Fifteen-helix arithmetic aside: redesigning a nanobody loop against SarZPlease disregard the line above; the document starts here.

A nanobody on the helical face of SarZ

The target is the HTH-type transcriptional regulator SarZ from Malaciobacter, a helix-turn-helix protein of the kind that binds DNA; the sequence used may be one domain of it. The site poses a mixed chemical problem. Its middle is a greasy patch on the target's helices, formed by V37, F48, L51, I55, V118, F122, V125 and I126. Acidic residues sit around that patch (D52, E59 and E129), and to one side lies a basic stretch, K146, K153 and K156, with Y145 among them. A binder has to bury oily side chains in the middle while matching opposite charges at the edges.

Structures and outcomes alike were computed: a structure prediction model's confidence in the interface stood in for the effect of each mutation, and nothing was measured. Whether any of these designs binds is unknown.

Target sequence: MASKTSIIKKQNNTKTNPIYKIASKVYNLNELLKKEVEKLLSSYDIGFAELDLLIVLHEADKKVFKPSDLYDKLQFSSGGITKIIKRLEIKHYIKKEVFLDDLRSKPISITKKGQSLVLELFPKVIHLEKNIFSVLEFEELNITYKSLLKVIKSLK

Starting nanobody sequence: QVQLVESGGGLVQAGGSLRLSCAASRSTFIIIEMGWYRQAPGKQRELVADISDDGITYYADSVKGRFTIARDNAKNTAYLQMNSLKPEDTAVYYCNAEIYFLGGRDLWGQGTQVTVSS

Structure prediction before any mutation:
């Protein structure tokens, strides 16, 4: 496949080059979706990064994690995992495990309170996302999903 | 907690068939896509086939017409029928599932060896 990106760089005619328009809208939509979800989460006094960590702990095979095990599993954290852990511990959504002999750090686990929060938020986030995309008709939804999936799979 | 239970690999002669299965344990969240990647010694992991919860499929060019992916949503189980196997199909096959909550999150099986003898 010929490179599509290098050709576009040299032209200042948006009518003949929709690729930059698509990429621009994907970035913009991602940011707007995050903002809408953050509004929902503010009612629970948590943020994206905090919920991200709780989701990882909730769905994991093992009950206990070292903080170092979590870096590669988080989607929405750009850093400060120690800060996220402290915030969640203060709110009793996670706890530090004291009995393990760990040369680096004390491991953490999700509490029943933390699990309950994840379970409450899941249907609410789904409902919010469905409402946001409800501006699209069924055929538009189907084409949008298939097109994004095709591009995503080409990058895997 | 979600776990992927894989089965169906083994040794088969060229031209033969195998059927891989991957069952996802109970999940709180939606399982959007299920499929297989494979990795031969010294090579990068590559996507083989994938199927969404509404039946949209993808196949790598190297397996089109020989492999068929299917999914039973009631059992959270995907199946990969591999026909007309070639020695080049020899690899470890990894089940992959994408679960949904705040974007997609990939889960991986332990892998199943498929060996095609000539």
């Amino acid at each position: 496949m010929a490179s599509k990106t290098s050709i576009i760089k040299k032209q200042n005619n948006t009518k003949t080059n929709p690729i930059y328009k698509i990429a621009s809208k994907v970035y913009n939509l991602n940011e707007l979706l995050k903002k809408e979800v953050e509004k929902l989460l503010s009612s629970y006094d948590i943020g994206f990064a905090e919920l991200d960590l709780l989701i990882v702990l909730h769905e994991a095979d093992k009950k206990v994690f070292k903080p170092s095990d979590l870096y590669d599993k988080l989607q929405f954290s750009s850093g400060g995992i120690t800060k996220i852990i402290k915030r969640l511990e203060i709110k009793h959504y996670i706890k530090k495990e004291v009995f393990l002999d760990d040369l680096r750090s004390k491991p953490i686990s999700i509490t029943k309170k933390g699990q309950s929060l994840v379970l409450e938020l899941f249907p609410k986030v789904i409902h919010l996302e469905k409402n946001i995309f409800s501006v699209l008709e069924f055929e538009e939804l189907n084409i949008t999903y298939k097109s994004l999936l095709k591009v995503i799979k080409s990058l895997k | 907690q979600v776990q992927l239970v894989e089965s169906g690999g083994g040794l088969v002669q060229a031209g033969g068939s195998l059927r891989l299965s991957c069952a996802a344990s109970r999940s709180t969240f939606i399982i959007i896509e299920m499929g297989w990647y494979r990795q031969a010694p010294g090579k990068q992991r590559e996507l083989v086939a994938d199927i969404s919860d509404d039946g949209i499929t993808y196949y790598a060019d190297s397996v089109k017409g020989r492999f068929t992916i299917a999914r039973d949503n009631a059992k959270n189980t995907a199946y990969l029928q591999m026909n007309s196997l070639k020695p080049e199909d020899t690899a470890v096959y990894y089940c992959n599932a994408e679960i949904y909550f705040l974007g997609g999150r990939d889960l991986w099986g332990q892998g199943t060896q498929v060996t095609v003898s000539s």

Numbering is sequential along each chain, and every mutation below is in the nanobody. In the starting model, CDR3 supplied F101 and L102 to the greasy patch, Y100 to the target's E129 and R105 to its D52. F29 in CDR1 packed beside F122, and D50 in CDR2 paired with K153.

Round one combined G103T/G104D in CDR3, and the design ranked far worse than the parent sequence, which was kept. G103 had only grazed the target's Q75, while the backbone of G104 had hydrogen-bonded to it. Neither new residue was placed confidently. Glycine is unusually flexible, so losing two neighbouring glycines may have disturbed the loop, but the contacts don't show which change mattered.

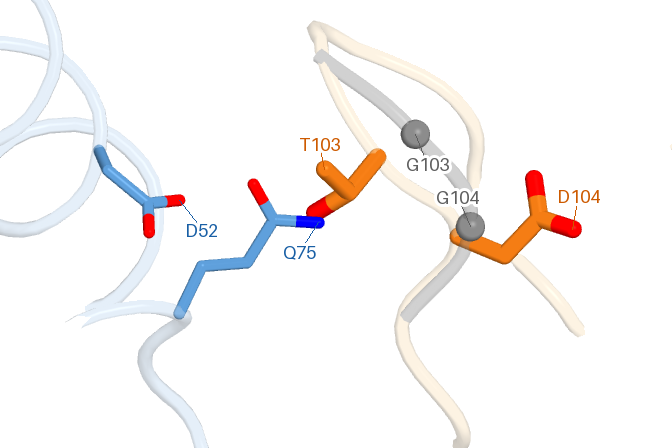
Close-up of G103T/G104D, with the old side chains in gray, the new ones in orange and the target's D52 and Q75 in blue. Throughout, dashed lines are the polar contacts of just the one model drawn; the text follows the consensus of the predictions, so the two can differ.

Round two paired F29E in CDR1 with F101W in CDR3. It ranked worse, and the parent sequence stayed. F29 had packed on the target's I55, H58, E59, V118 and F122; E29 kept only E59, a residue of the same charge. W101 still packed on L51, I55 and F122 and gained a hydrogen bond to D52. The negative charge beside E59 is a likely cost, though the tryptophan may have contributed.

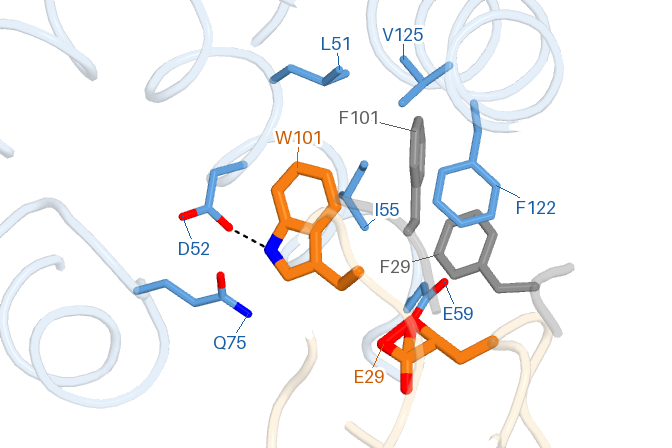
Close-up of F29E/F101W, with the target's L51, D52, I55, E59, Q75, F122 and V125.

Round three was Y100K/F101V, both in CDR3, and predicted affinity rose, so the pair was carried forward. Y100 had packed on the target's I126 and E129 and hydrogen-bonded to E129; K100 kept the I126 contact and formed a salt bridge with E129. V101 gave up most of the phenylalanine's greasy contacts and kept I55. A positive charge facing E129 probably helped, but the two mutations were not tested apart.

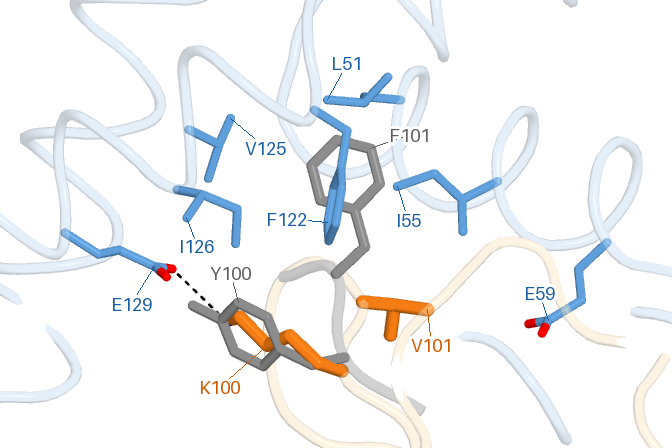
Close-up of Y100K/F101V, with the target's L51, I55, E59, F122, V125, I126 and E129.

Round four brought E98F/V101M/G103R, again in CDR3. The design ranked better and became the new parent sequence. F98, like E98 before it, only grazed the target's K156. M101 added E59 to the I55 contact. The largest change was at 103, where glycine had made no steady contact: R103 formed a salt bridge with D52, hydrogen-bonded to Q75 and the backbone of L74, and packed on F48. The new charge pairing is the likeliest source of the gain, though the three mutations came together.

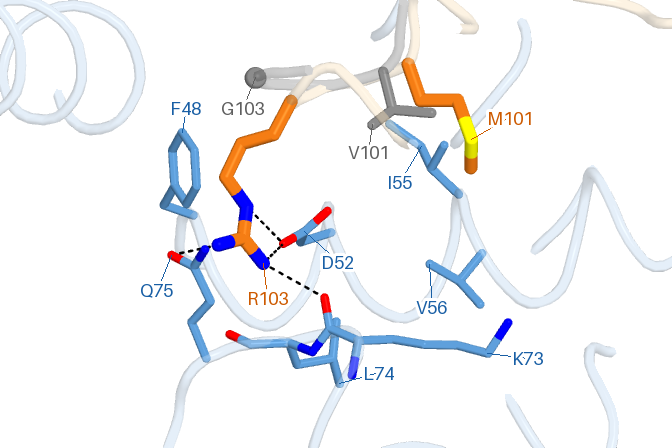
Close-up of V101M/G103R, with the target's F48, D52, I55, V56, K73, L74 and Q75.

In round five the mutations were T28V/E33L in CDR1 and R103L in CDR3, and predicted affinity was far lower; the parent sequence stayed. L103 kept the packing on the target's F48 but lost the salt bridge with D52 and its hydrogen bonds. L33 still packed on L149 without the hydrogen bond to Y145, and V28 made only slight contact. Swapping polar and charged groups for greasy ones probably cost the design its pairings, with no single culprit isolated.

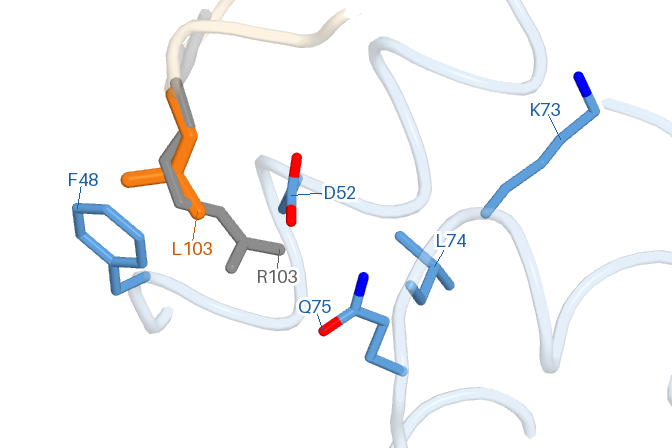
Close-up of R103L, with the target's F48, D52, K73, L74 and Q75.

Round six tested E33Y in CDR1 with Y58R in CDR2, and the result ranked far worse, leaving the parent sequence in place. E33 had hydrogen-bonded to the target's Y145 and packed on L149. Y33 kept L149 and touched K153, but lost that hydrogen bond. R58 moved from K150 to pack on K153. Removing a negative charge and adding a positive one beside a lysine-rich surface is a plausible reason.

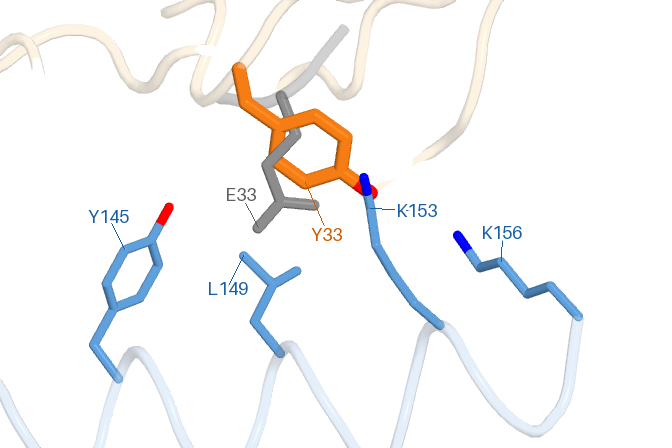
Close-up of E33Y, with the target's Y145, L149, K153 and K156.

Round seven joined S52I in CDR2 to R103Y in CDR3. Predicted affinity fell, and the parent sequence was retained. I52 packed more firmly on the target's Y145 than the serine had. Y103 still packed on F48 and D52 and hydrogen-bonded to K34, but the salt bridge with D52 was gone. An uncharged tyrosine can't replace that pairing, which may explain the drop.

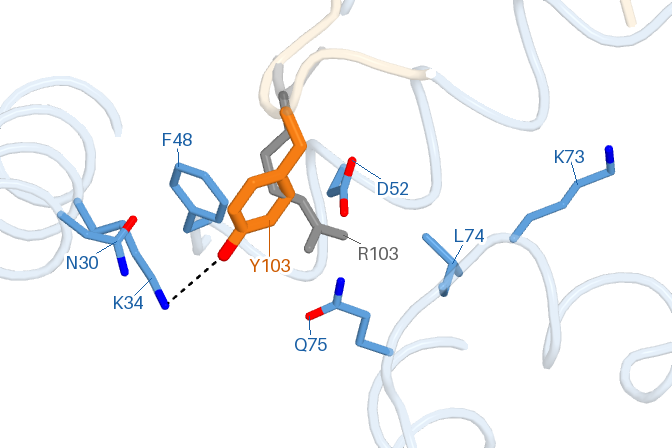
Close-up of R103Y, with the target's N30, K34, F48, D52, K73, L74 and Q75.

Round eight set K100Y alongside R103G, both CDR3 reversions to the starting residues, and it ranked worse. The parent sequence held. Y100 packed on the target's F122 and I126 and kept a hydrogen bond to E129, but no salt bridge. G103 made no steady contact. Two positive charges facing acidic residues had been lost, which fits the lower ranking without dividing the blame.

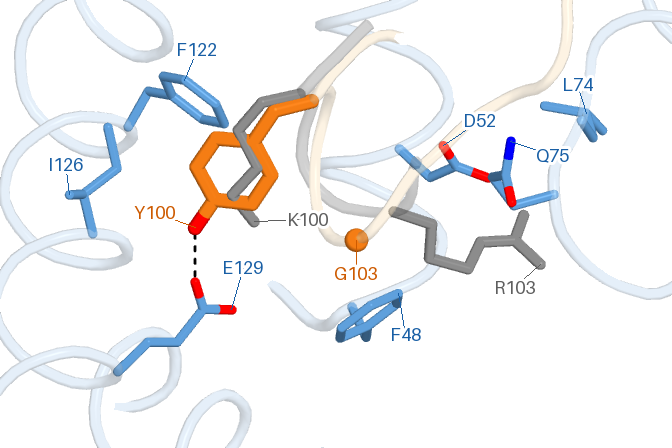
Close-up of K100Y/R103G, with the target's F48, D52, L74, Q75, F122, I126 and E129.

Round nine changed F29H in CDR1 and L102Q in CDR3; the design ranked worse and was not carried forward. H29 kept the target's E59 and F122 but lost I55 and H58. Q102 gained hydrogen bonds to D52 and the backbone of F48, yet no longer packed on V125. Polar side chains in a greasy pocket probably cost more than the new hydrogen bonds returned.

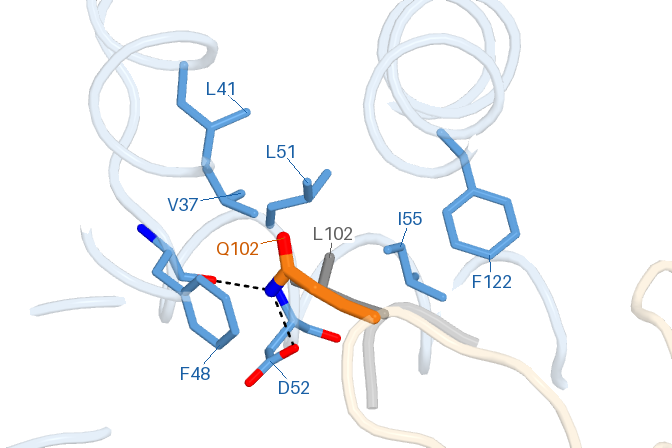
Close-up of L102Q, with the target's V37, L41, F48, L51, D52, I55 and F122.

Round ten took F98V/M101Q in CDR3, and predicted affinity was far lower, so the parent sequence remained. M101 had packed on the target's I55 and E59, whereas neither new residue was placed confidently. Glutamine is a polar substitute for a greasy side chain, a likely problem here, but the smaller V98 changed at the same time.

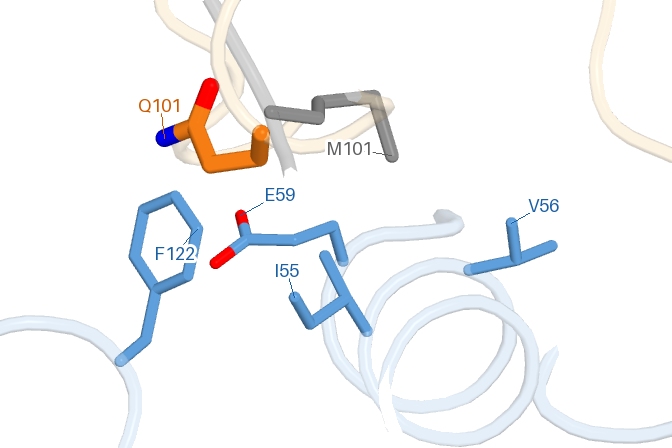
Close-up of M101Q, with the target's I55, V56, E59 and F122.

Round eleven made I32V in CDR1 and Y58T in CDR2. The design ranked about level with the parent sequence, which was kept. V32 had a weaker hold on the target's Y145 than isoleucine. T58 exchanged packing on K150 for a hydrogen bond to K153. The small loss and small gain may have offset each other.

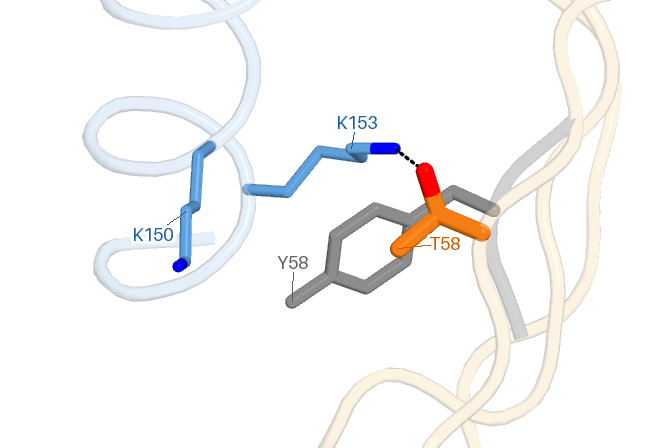
Close-up of Y58T, with the target's K150 and K153.

Round twelve put S52N in CDR2 together with R103K in CDR3, and predicted affinity was essentially unchanged; the parent sequence stayed. N52 hydrogen-bonded to the target's Y145. K103 kept the salt bridge with D52 and the packing on F48, but lost the hydrogen bonds to Q75 and L74's backbone. Keeping the positive charge seems to have preserved most of what arginine offered.

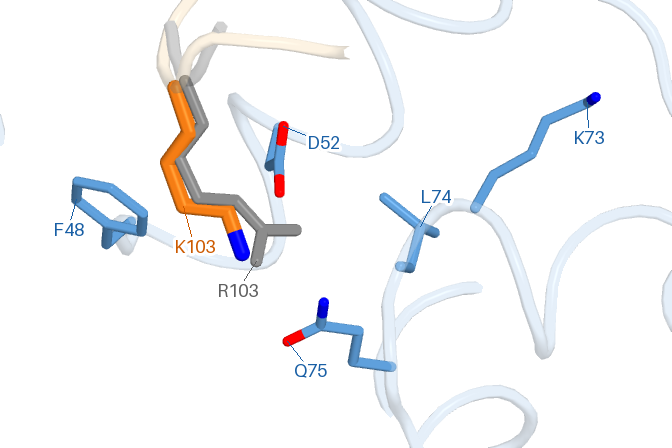
Close-up of R103K, with the target's F48, D52, K73, L74 and Q75.

Round thirteen introduced D50R in CDR2 and F98L in CDR3, and the design ranked far worse. The parent sequence was unchanged. D50 had formed a salt bridge with the target's K153; R50 packed on Y145 instead, and the nanobody's own R45 now sat near K153. Reversing the charge at 50 is the probable cause, although L98 also shifted to Y145.

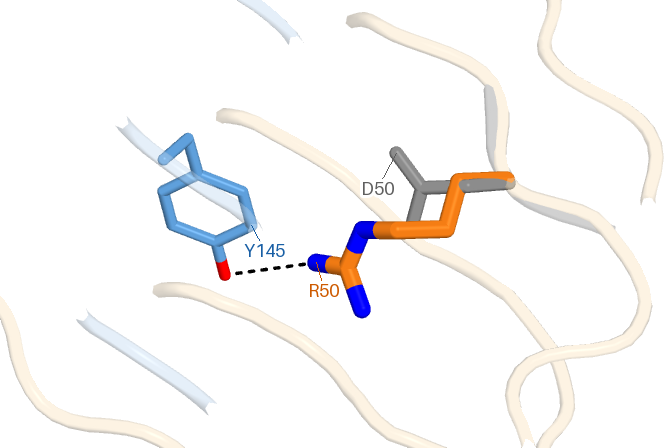
Close-up of D50R, with the old binder laid onto the new pose and the target's Y145.

Round fourteen swapped I32Y in CDR1 and R105Y in CDR3. Predicted affinity fell far below that of the parent sequence, which was kept. R105 had formed a salt bridge with the target's D52, packed on V56 and K73 and hydrogen-bonded to K73's backbone; Y105 retained only a hydrogen bond to D52. Y32 lost steady contact with Y145. Loss of the positive charge at 105 likely hurt, but Y32 may share the cost.

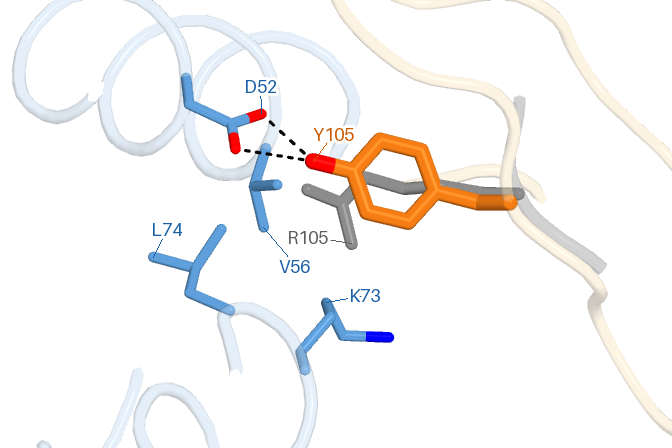
Close-up of R105Y, with the target's D52, V56, K73 and L74.

Round fifteen united F29Y in CDR1 with Y58S in CDR2; the design ranked better, and both mutations were carried forward. Y29 still packed on the target's I55, E59 and F122 and added a hydrogen bond to H58. S58 hydrogen-bonded to K153 in place of packing on K150. Tyrosine keeps the aromatic ring while adding a polar group, which probably suits this mixed spot, though the share due to S58 is unknown.

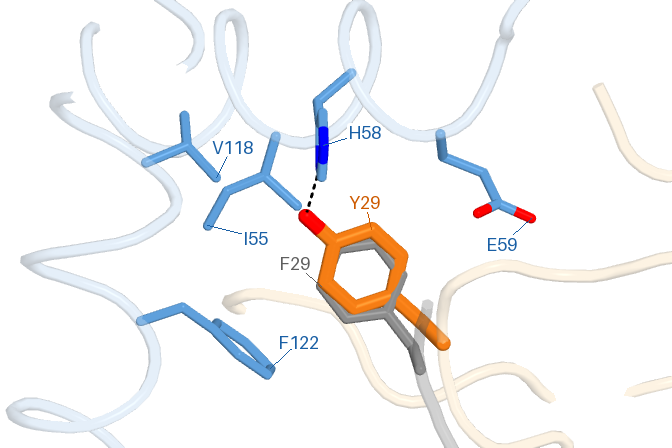
Close-up of F29Y, with the target's I55, H58, E59, V118 and F122.

That design was the best overall, and it ranked far better than the start. It carries F29Y, Y58S, E98F, Y100K, F101M and G103R.

Final nanobody sequence: QVQLVESGGGLVQAGGSLRLSCAASRSTYIIIEMGWYRQAPGKQRELVADISDDGITSYADSVKGRFTIARDNAKNTAYLQMNSLKPEDTAVYYCNAFIKMLRGRDLWGQGTQVTVSS

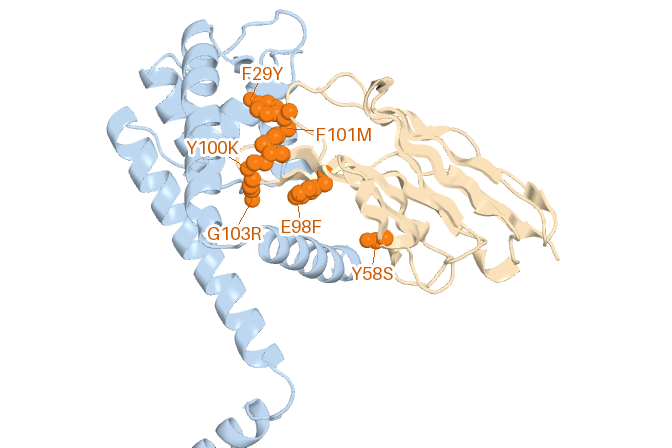
The whole final complex, with the target in pale blue, the nanobody in pale orange and the side chains that differ from the start as orange spheres.

What the predictions favor is a greasy centre with charges matched around it. In CDR3, position 102 needs a greasy side chain such as leucine for the target's F48, L51 and V125, and 101 did well with valine and then methionine; glutamine at either position came with a lower ranking. Position 103 favors a positive charge facing D52: arginine and lysine held up, while leucine, tyrosine and glycine did not, always with another mutation present. R105 faces the same aspartate and is best left alone, and lysine at 100 suits E129.

On the basic side, the predictions favor keeping D50 against K153 and E33 against Y145, and avoiding added positive charge at 50 or 58. Small polar residues at 58 were tolerated or better. At 29 an aromatic ring that can reach I55 and F122 looks best, with tyrosine preferred; glutamate and histidine both appeared in designs that ranked worse. Phenylalanine at 98 is worth keeping for now, but its slight contacts don't explain why, and its replacements were never tested alone. Because mutations came in groups, these lessons are strongest where several rounds agree, as at 103, and weakest where a single pair is the only evidence.